# Fitting an antibody to a helical face of acylphosphatase

How can one binder suit a surface that is both oily and charged? This site on a bacterial acylphosphatase, mostly helix with adjoining loops, sets aromatic and aliphatic side chains among arginines and carboxylates. An antibody Fv has to cover the nonpolar parts while leaving buried charges with partners.

Target sequence: MNESVRLTAWVRGRVQGVGFRWYTRANALRIGELAGFASNLEDGRVQVVAEGPKVGCEELLAWLRTGDTPGRVDGVTEIWDTPRGGYDSFEIR

Starting Fv: VH: EVQLVESGGGLVQPKGSLKLSCAASGFNFSYTSMNWVRQAPGKGLEWVARIETSFKNYVTYYADSVKDRFTISRDDSQSMLYLQMNNLKTEDTAMYYCVRYPFPYWGQGTSVTVSS VL: DIQMTQSPASLSASVGETVTITCRASGNIDNDLAWFQQKQGKSPQLLVYNGKSLADGVPSRFSGSGSGTQYSLKINSLQPEDFGSYYCQHPGSTSLTFGGGTKLEIK

The two are predicted to dock like this:
């Protein structure tokens, strides 16, 4: 059945200024039914929030960890939560 | 270093069959959506087929021009993408490229000529 | 289904000139558009992603612009190595959609 979750991931590495947020959004749109955002943090990490079906969020997380991303991913820390809503699309902040 | 190496092209008669292969390395093939794109001599780029990852149960999509004649498949354990082409027509003559999405990388292509 | 209409189909220009290539989408694509360059005998190479962001190593004389349904690739101060074909591309949910291409010939 349609179970929605909230994924929050913090991605560290060489991930700013390399198109990382844009390709994260492109991948979220390809996966489908995901809403949220990707944002550069002041400490050099990228924060990714995705809400939608658990399988889709898991696919996005797998890609962030070990998929072909621009730049270089050195690690990902994530939490899972219930959806908060309020996202109409997947955006870059 | 990312590599996509296509093979299996050649000369084939109309109504014949041919199977293309694409060997992938340098990235996690299993988590990557894969496509075939073709280009007839002197013409533009035409998307042919897509196959998704195991997260989407390897669902496939085809351009109308090749539907029911071509079959895209993948073998994640060997990092291989395939295109089985049946009932070939002269308009299928093209360079065939293996392409990943969304972070794009294109192979060098393999040439298919369908001619009597 | 989004269709991409690219113009012109061919273009001749001299070194040093500025040229513009356009793509129109049949519906709003919200900057989800890339530009590729294909030199003779080579595979396409990414020039612009997200409508306006330059890929790594692409000279600043290239620029992408546009919004909604109308997008452009501009090449300032055209160089001999810029000749070849250019394609816009929009990813669909299930496919990849390309413009018809622009063949750029240098006089």
């Amino acid at each position: 059945m349609n179970e929605s979750v909230r994924l929050t991931a913090w991605v560290r590495g060489r991930v700013q200024g390399v198109g990382f947020r844009w390709y994260t959004r492109a991948n979220a749109l390809r996966i489908g039914e995901l809403a949220g955002f990707a944002s550069n943090l002041e400490d050099g990490r990228v924060q990714v929030v995705a809400e939608g079906p658990k399988v889709g969020c898991e696919e996005l997380l797998a890609w962030l960890r070990t998929g072909d991303t621009p730049g270089r991913v050195d690690g990902v820390t994530e939490i899972w939560d219930t959806p908060r809503g309020g996202y109409d699309s997947f955006e870059i902040r | 270093e990312v590599q996509l190496v296509e093979s299996g092209g050649g000369l084939v008669q109309p109504k014949g069959s041919l199977k293309l292969s694409c060997a992938a390395s340098g990235f996690n093939f299993s988590y990557t959506s894969m496509n075939w794109v073709r280009q007839a001599p002197g013409k533009g780029l035409e998307w042919v087929a897509r196959i998704e990852t195991s997260f989407k149960n390897y669902v496939t999509y085809y351009a109308d021009s090749v539907k029911d004649r071509f079959t895209i498949s993948r073998d994640d354990s060997q990092s291989m993408l395939y295109l089985q082409m049946n009932n070939l027509k002269t308009e299928d003559t093209a360079m065939y490229y293996c392409v990943r999405y969304p972070f794009p990388y294109w192979g060098q292509g393999t040439s298919v000529t369908v001619s009597s | 289904d989004i269709q991409m209409t690219q113009s012109p189909a061919s273009l001749s220009a001299s070194v040093g000139e500025t040229v513009t290539i356009t793509c129109r989408a049949s519906g709003n694509i919200d900057n989800d558009l890339a530009w590729f360059q294909q030199k003779q005998g080579k595979s396409p190479q990414l020039l612009v992603y997200n409508g306006k962001s330059l890929a790594d190593g692409v000279p600043s004389r290239f620029s992408g612009s546009g919004s909604g349904t109308q997008y452009s690739l501009k090449i300032n101060s055209l160089q001999p190595e810029d000749f070849g074909s250019y394609y816009c591309q929009h990813p669909g949910s299930t496919s990849l959609t390309f413009g018809g291409g622009t063949k750029l010939e240098i006089k």

Binder residues carry H: for the heavy chain or L: for the light chain, and target residues have no prefix. Numbering is sequential along each chain and follows no antibody scheme. All structures and changes in binding here come from computation, not experiment. Each step is compared with the current lead, initially the starting Fv.

## Step 1. H:N28L and H:F55L

What happens with leucines in CDR-H1 and CDR-H2?

Prediction: The pair is deleterious. H:Leu28 rests against Thr66, giving up the asparagine's hydrogen bond to it, and bonds to Asp68 through its backbone. H:Phe55 lies across Glu58, Glu59 and Ala62, whereas leucine meets Val55 and Glu59. A flat ring may cover this helix better, but either substitution could be responsible.

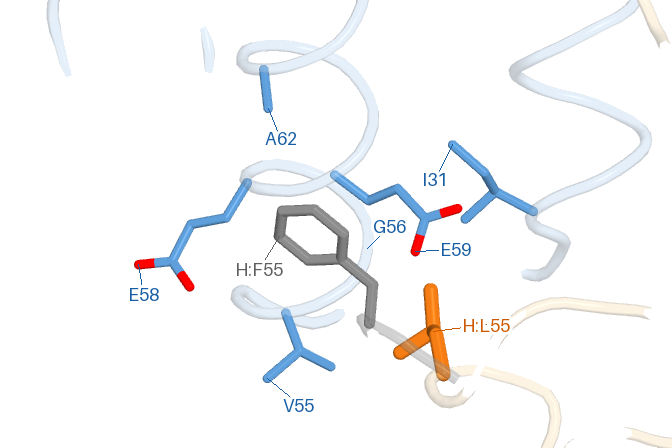
H:F55L near Val55, Glu58, Glu59 and Ala62, with the old side chain gray, the new one orange and target residues blue. Each close-up shows one of several predicted models, with close polar atoms joined by dashes; the text goes by what most predictions agree on, which may be fewer bonds.

## Step 2. H:K56I and L:D30E

Can CDR-H2 trade a lysine for isoleucine while a CDR-L1 acid grows longer?

Prediction: Together they are strongly deleterious, and the variant has no reliable placement on the target. In the current lead, H:Lys56 hydrogen-bonds to the Ile31 backbone and L:Asp30 forms a salt bridge with Arg25. Isoleucine has no side-chain donor, and glutamate may misplace the charge, but both explanations are conjecture.

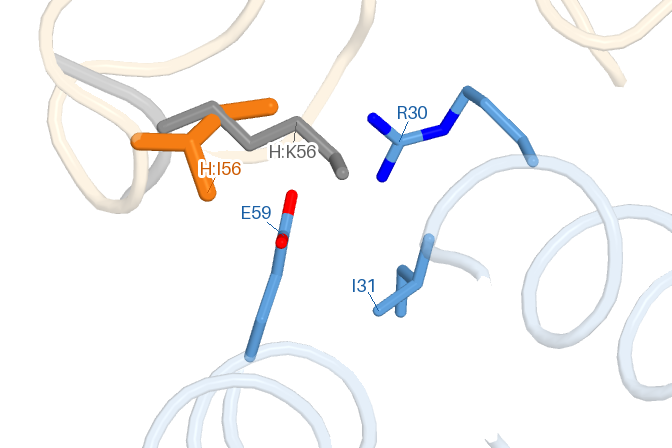
H:K56I near Arg30, Ile31 and Glu59, with the variant overlaid on the current lead's pose.

## Step 3. L:D30Y

What about tyrosine at that CDR-L1 position?

Prediction: This substitution is strongly deleterious on its own. The binding geometry is again uncertain, so no new contacts can be trusted. Tyrosine cannot reproduce the salt bridge to Arg25, which suggests that the short acid helps anchor the light chain.

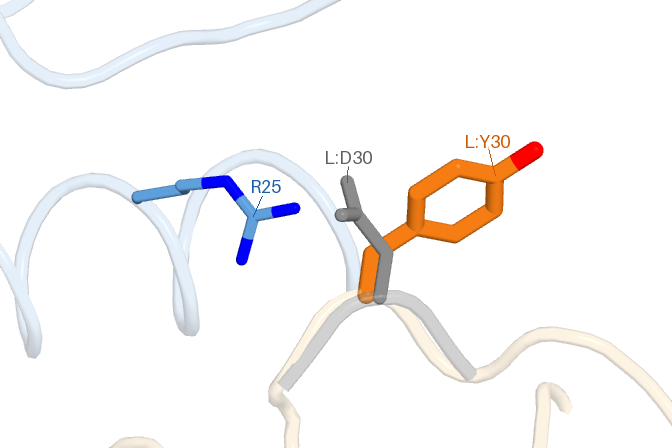
L:D30Y beside Arg25, with the variant overlaid on the current lead's pose.

## Step 4. H:F55Y and H:F103Y

What does a hydroxyl do to phenylalanines in CDR-H2 and CDR-H3?

Prediction: The effect is deleterious. H:Tyr55 keeps Glu59 but leaves Glu58 and Ala62 for Ile31, Val55 and Gly56. H:Tyr103 retains Tyr23, Thr69 and Pro70 but loses Asp68. Neither hydroxyl finds a hydrogen bond to the target, so both may add polarity without repayment.

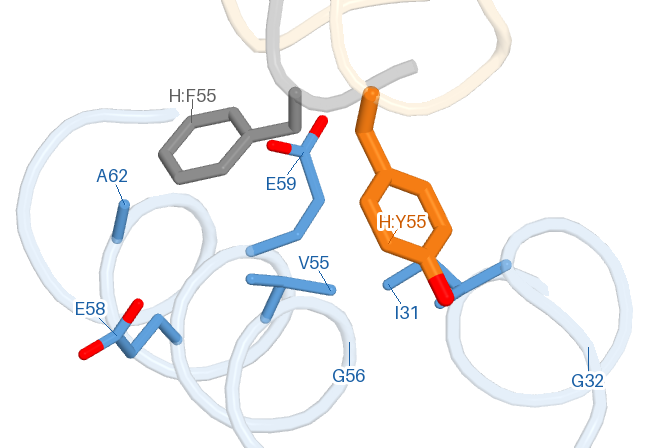
H:F55Y among Ile31, Val55, Gly56, Glu58, Glu59 and Ala62.

## Step 5. H:F27H and L:D32I

How does histidine in CDR-H1 combine with isoleucine in CDR-L1?

Prediction: The combination is roughly neutral. H:His27 touches Asp68 as phenylalanine does. L:Asp32 only grazes Trp22 and Leu29, while isoleucine settles against both and against Arg25. Meanwhile H:Asn28 loses its hydrogen bond to Thr66, so gains and losses may cancel. The starting Fv remains the current lead.

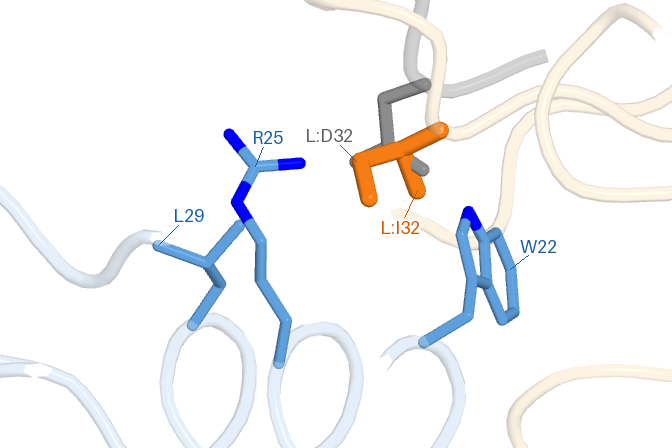
L:D32I beside Trp22, Arg25 and Leu29.

## Step 6. L:D32L

And leucine at this position, by itself?

Prediction: It is beneficial, and the variant becomes the current lead. L:Leu32 lies against Trp22 and Ala26, plausibly offering this nonpolar patch a better partner than a carboxylate. CDR-H3 adjusts too: H:Tyr101 gains a hydrogen bond to the Ala26 backbone, while H:Phe103 leaves Thr69 and Pro70.

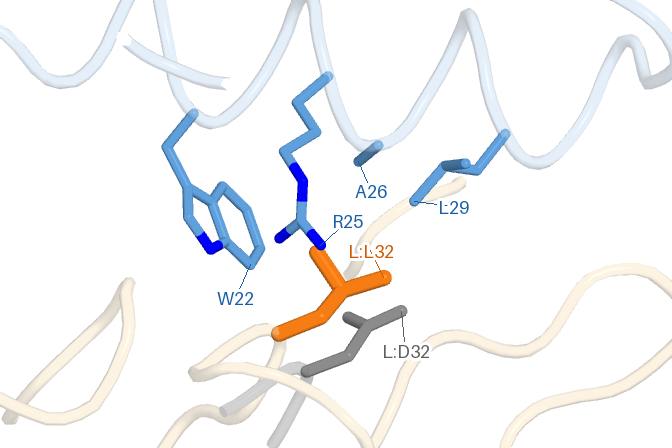
L:D32L among Trp22, Arg25, Ala26 and Leu29.

## Step 7. H:Y101R

Can arginine stand in for this CDR-H3 tyrosine?

Prediction: The exchange is strongly deleterious. H:Tyr101 covers Ala26, Asn27 and Arg30 and bonds to the Ala26 backbone. Arginine keeps only the contact with Arg30, where like charges probably repel.

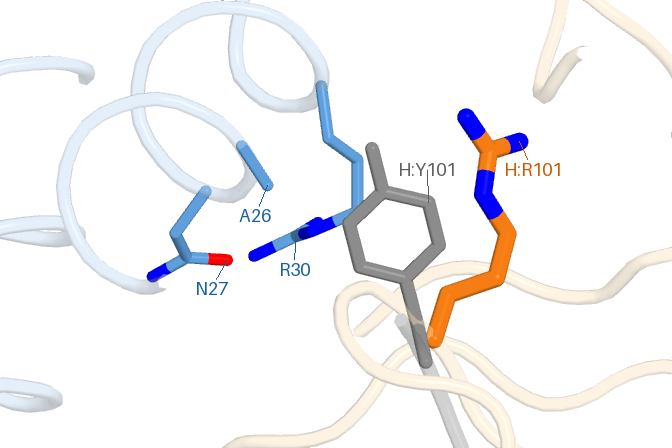
H:Y101R facing Ala26, Asn27 and Arg30.

## Step 8. H:Y101F and L:L32I

What follows from removing that tyrosine's hydroxyl and moving the leucine's branch?

Prediction: These conservative changes are deleterious together. H:Phe101 covers the same residues but loses the hydrogen bond to Ala26. L:Ile32 touches Arg25 in place of Trp22 and Ala26. Either loss could account for the result.

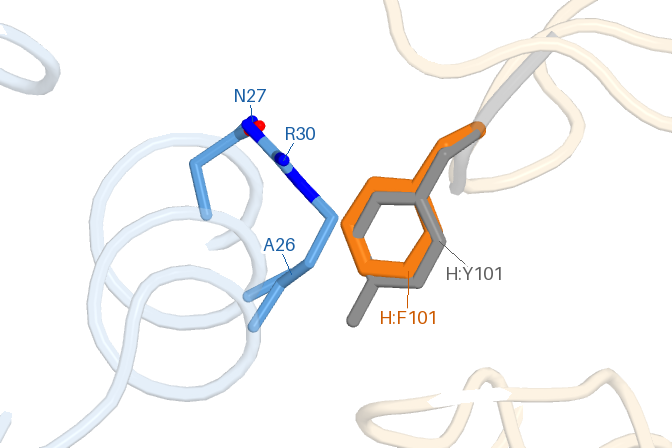
H:Y101F facing Ala26, Asn27 and Arg30.

## Step 9. H:N28T and H:F103I

How do β-branched residues fare in CDR-H1 and CDR-H3?

Prediction: The pair is beneficial, and both substitutions join the current lead. H:Thr28 gives up the asparagine's bond to the Thr66 backbone but stays against that residue, and it hydrogen-bonds to Asp68 through both side chain and backbone. H:Phe103 by now touches only Trp22, whereas isoleucine nestles among Tyr23, Trp63, Thr69 and Pro70.

These gains appear to outweigh losing the H:Arg100 salt bridge to Asp68 and the H:Tyr101 bond to Ala26. The credit cannot be divided between the two substitutions.

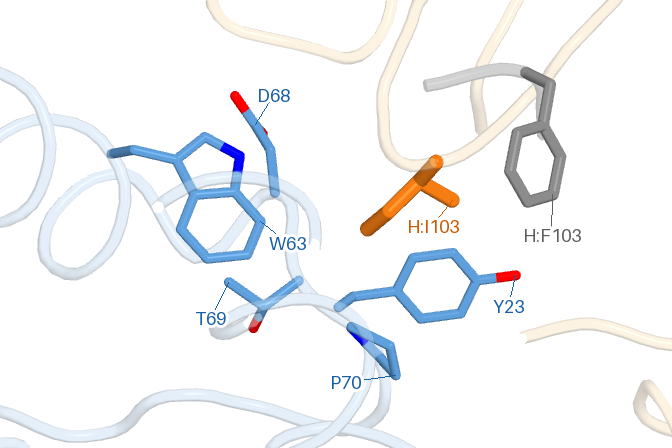
H:F103I among Tyr23, Trp63, Asp68, Thr69 and Pro70, with the earlier binder overlaid on the new pose.

## Step 10. L:P91L

What if a CDR-L3 proline becomes leucine?

Prediction: A beneficial change results, and it is carried forward. Proline makes no lasting contact with the target, but leucine reaches Trp22, probably burying more of the indole. L:Asn31 also gains a backbone hydrogen bond to that tryptophan.

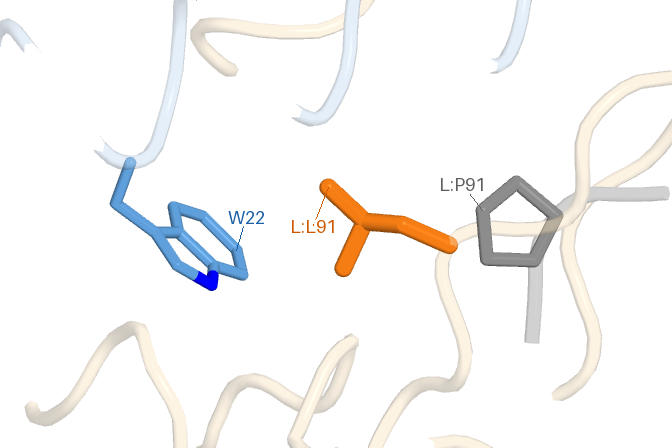
L:P91L beside Trp22.

## Step 11. H:F27R and L:Y49W

Does the interface suit arginine in CDR-H1 and tryptophan in the light-chain framework?

Prediction: Jointly they are deleterious. H:Phe27 rests on Asp68, but arginine forms no salt bridge there and merely brushes Thr66. L:Trp49 meets Gly19, Trp22 and Tyr23 just as tyrosine does. The larger ring finds no new partner, although the penalty could come from either chain.

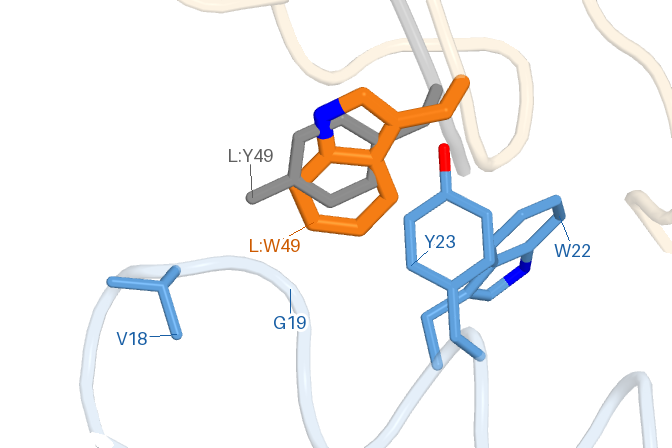
L:Y49W near Val18, Gly19, Trp22 and Tyr23.

## Step 12. L:L32D and L:S93P

What happens when aspartate returns to CDR-L1 and proline enters CDR-L3?

Prediction: The outcome is strongly deleterious. L:Asp32 gains a salt bridge with Arg25 but gives up leucine's contacts with Trp22, Ala26 and Leu29, and the L:Asn31 bond to Trp22 disappears. L:Pro93, like serine, only skims Leu29 and Arg30. Step 6 points to the lost leucine, though proline may contribute.

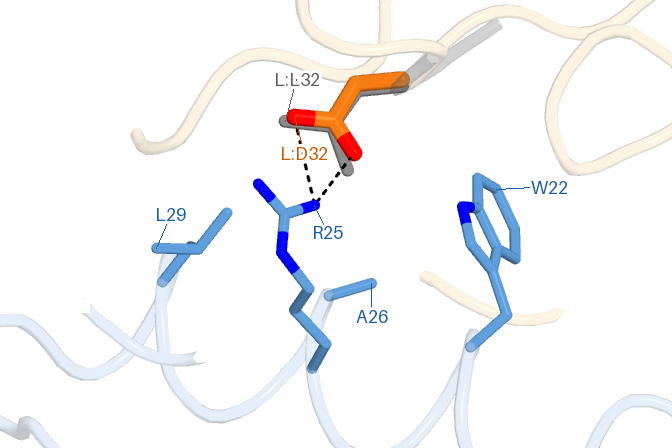
L:L32D among Trp22, Arg25, Ala26 and Leu29.

## Step 13. L:L32F

How does a larger hydrophobic residue do here?

Prediction: Phenylalanine is strongly deleterious. It keeps Trp22, Ala26 and Leu29 and adds Arg25, yet L:Asn31 loses its bond to Trp22. The rigid ring may nudge the loop out of position, so touching more of the target need not mean fitting it better.

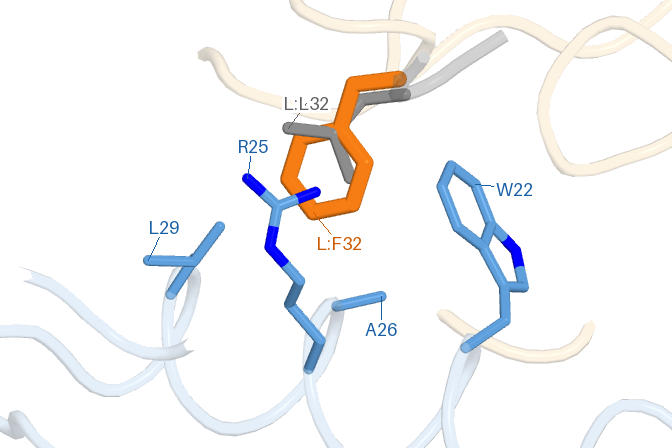
L:L32F among Trp22, Arg25, Ala26 and Leu29.

## Step 14. H:Y31E

Can glutamate take the place of the CDR-H1 tyrosine?

Prediction: This substitution is deleterious. Tyrosine lies over Ala62 and Thr66. Glutamate keeps Ala62 and hydrogen-bonds to Thr66 and the Gly67 backbone. Those bonds may not repay the loss of the ring and the cost of stripping water from a charge near an acidic surface.

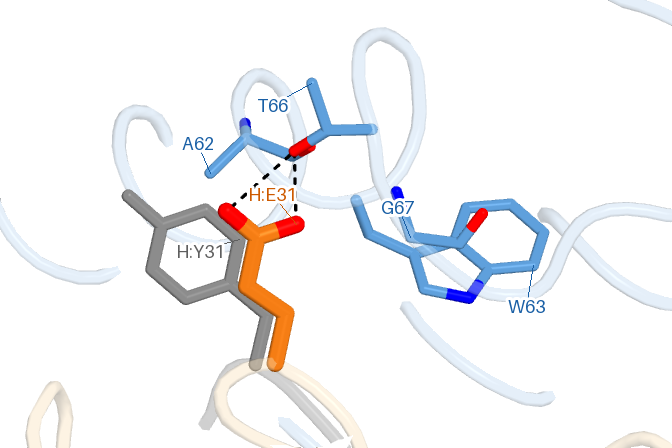
H:Y31E near Ala62, Trp63, Thr66 and Gly67.

## Step 15. H:Y101K

What does lysine do in CDR-H3?

Prediction: It is strongly deleterious. In the current lead H:Tyr101 leans on Arg30, while lysine holds no stable contact, and neighbouring H:Pro102 loses Tyr23. As in step 7, a positive charge seems ill suited beside the target's arginine.

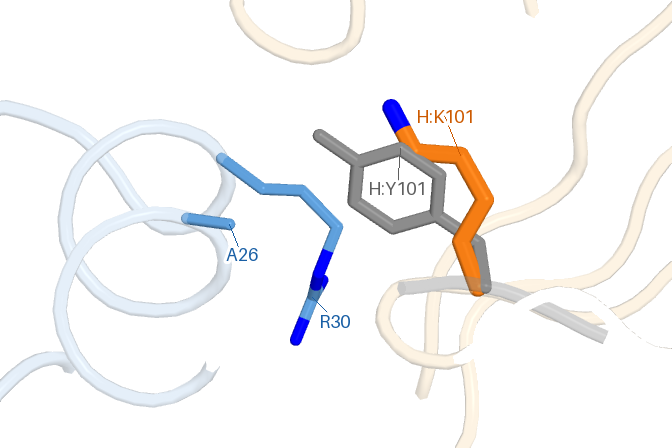
H:Y101K near Ala26 and Arg30.

## Step 16. L:L32N

How does an uncharged polar residue of about leucine's size compare?

Prediction: Asparagine proves strongly deleterious. It retains Leu29 but loses Trp22 and Ala26, and the L:Asn31 hydrogen bond goes too. Taken with the other variants, this suggests that the position needs both nonpolar character and leucine's shape.

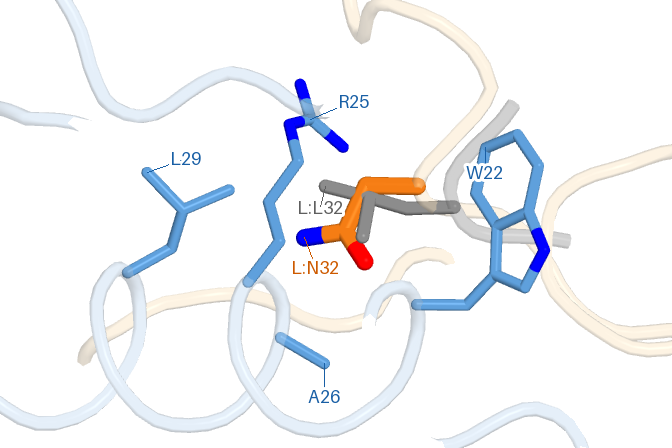
L:L32N among Trp22, Arg25, Ala26 and Leu29.

## Step 17. H:S33N

What if a CDR-H1 serine grows into asparagine?

Prediction: The change is deleterious. Both residues touch Arg30, and the contacts offer no clear explanation. Crowding around that arginine is one possibility.

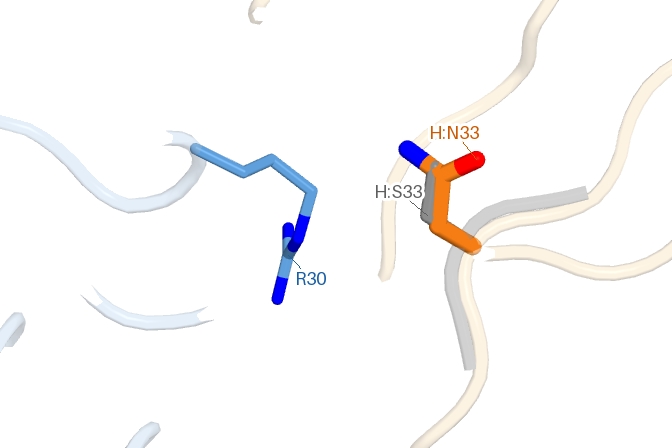
H:S33N beside Arg30.

## Step 18. L:Y49L

Can leucine do the work of the framework tyrosine?

Prediction: The effect is deleterious. Leucine keeps Trp22 and Tyr23 but no longer reaches Gly19, and the L:Asp30 salt bridge to Arg25 is lost. Tyrosine's reach may help seat the light chain, though step 11 gives no sign that a bigger ring helps.

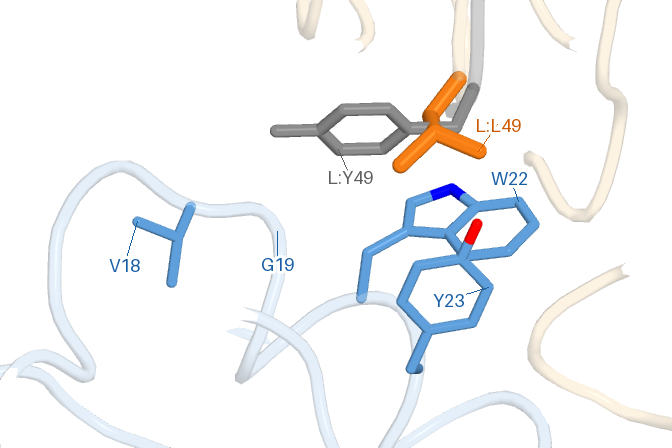
L:Y49L near Val18, Gly19, Trp22 and Tyr23.

## The resulting design

The best design overall is the lead from step 10, carrying H:N28T, H:F103I, L:D32L and L:P91L. It is predicted to bind far better than the starting Fv, and its modelled interface is well defined.

Final Fv: VH: EVQLVESGGGLVQPKGSLKLSCAASGFTFSYTSMNWVRQAPGKGLEWVARIETSFKNYVTYYADSVKDRFTISRDDSQSMLYLQMNNLKTEDTAMYYCVRYPIPYWGQGTSVTVSS VL: DIQMTQSPASLSASVGETVTITCRASGNIDNLLAWFQQKQGKSPQLLVYNGKSLADGVPSRFSGSGSGTQYSLKINSLQPEDFGSYYCQHLGSTSLTFGGGTKLEIK

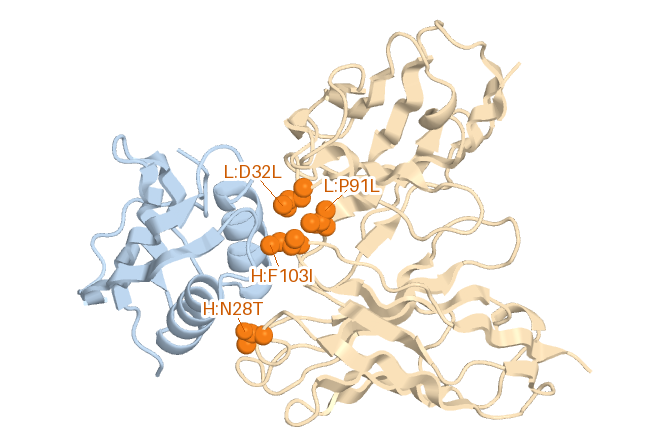
The whole final complex, with the target pale blue, the binder pale orange and side chains that differ from the start as orange spheres.

## What this target wants

The predictions favor close nonpolar cover around Trp22: L:Leu32 over the patch it shares with Ala26 and Leu29, L:Leu91 against the tryptophan, and L:Tyr49 extending to Gly19 and Tyr23. They also favor, as a pair, compact H:Ile103 against Tyr23, Thr69 and Pro70 and H:Thr28 hydrogen-bonding to Asp68.

The target's arginines appear to want well-placed acids, with L:Asp30 at Arg25 and H:Glu52 at Arg30, although the latter is never varied. Aromatic H:Tyr101 and small H:Ser33 suit the surroundings of Arg30. The rings of H:Tyr31 and H:Phe55 cover the helix around Ala62, though the evidence for H:Phe55 comes only from paired substitutions.

The predictions argue against a positive charge at H:101, a polar or aromatic residue at L:32, an acid at H:31 and the loss of L:Asp30. On this surface, an extra hydrogen bond or salt bridge appears to be a poor trade for a nonpolar side chain that already fits.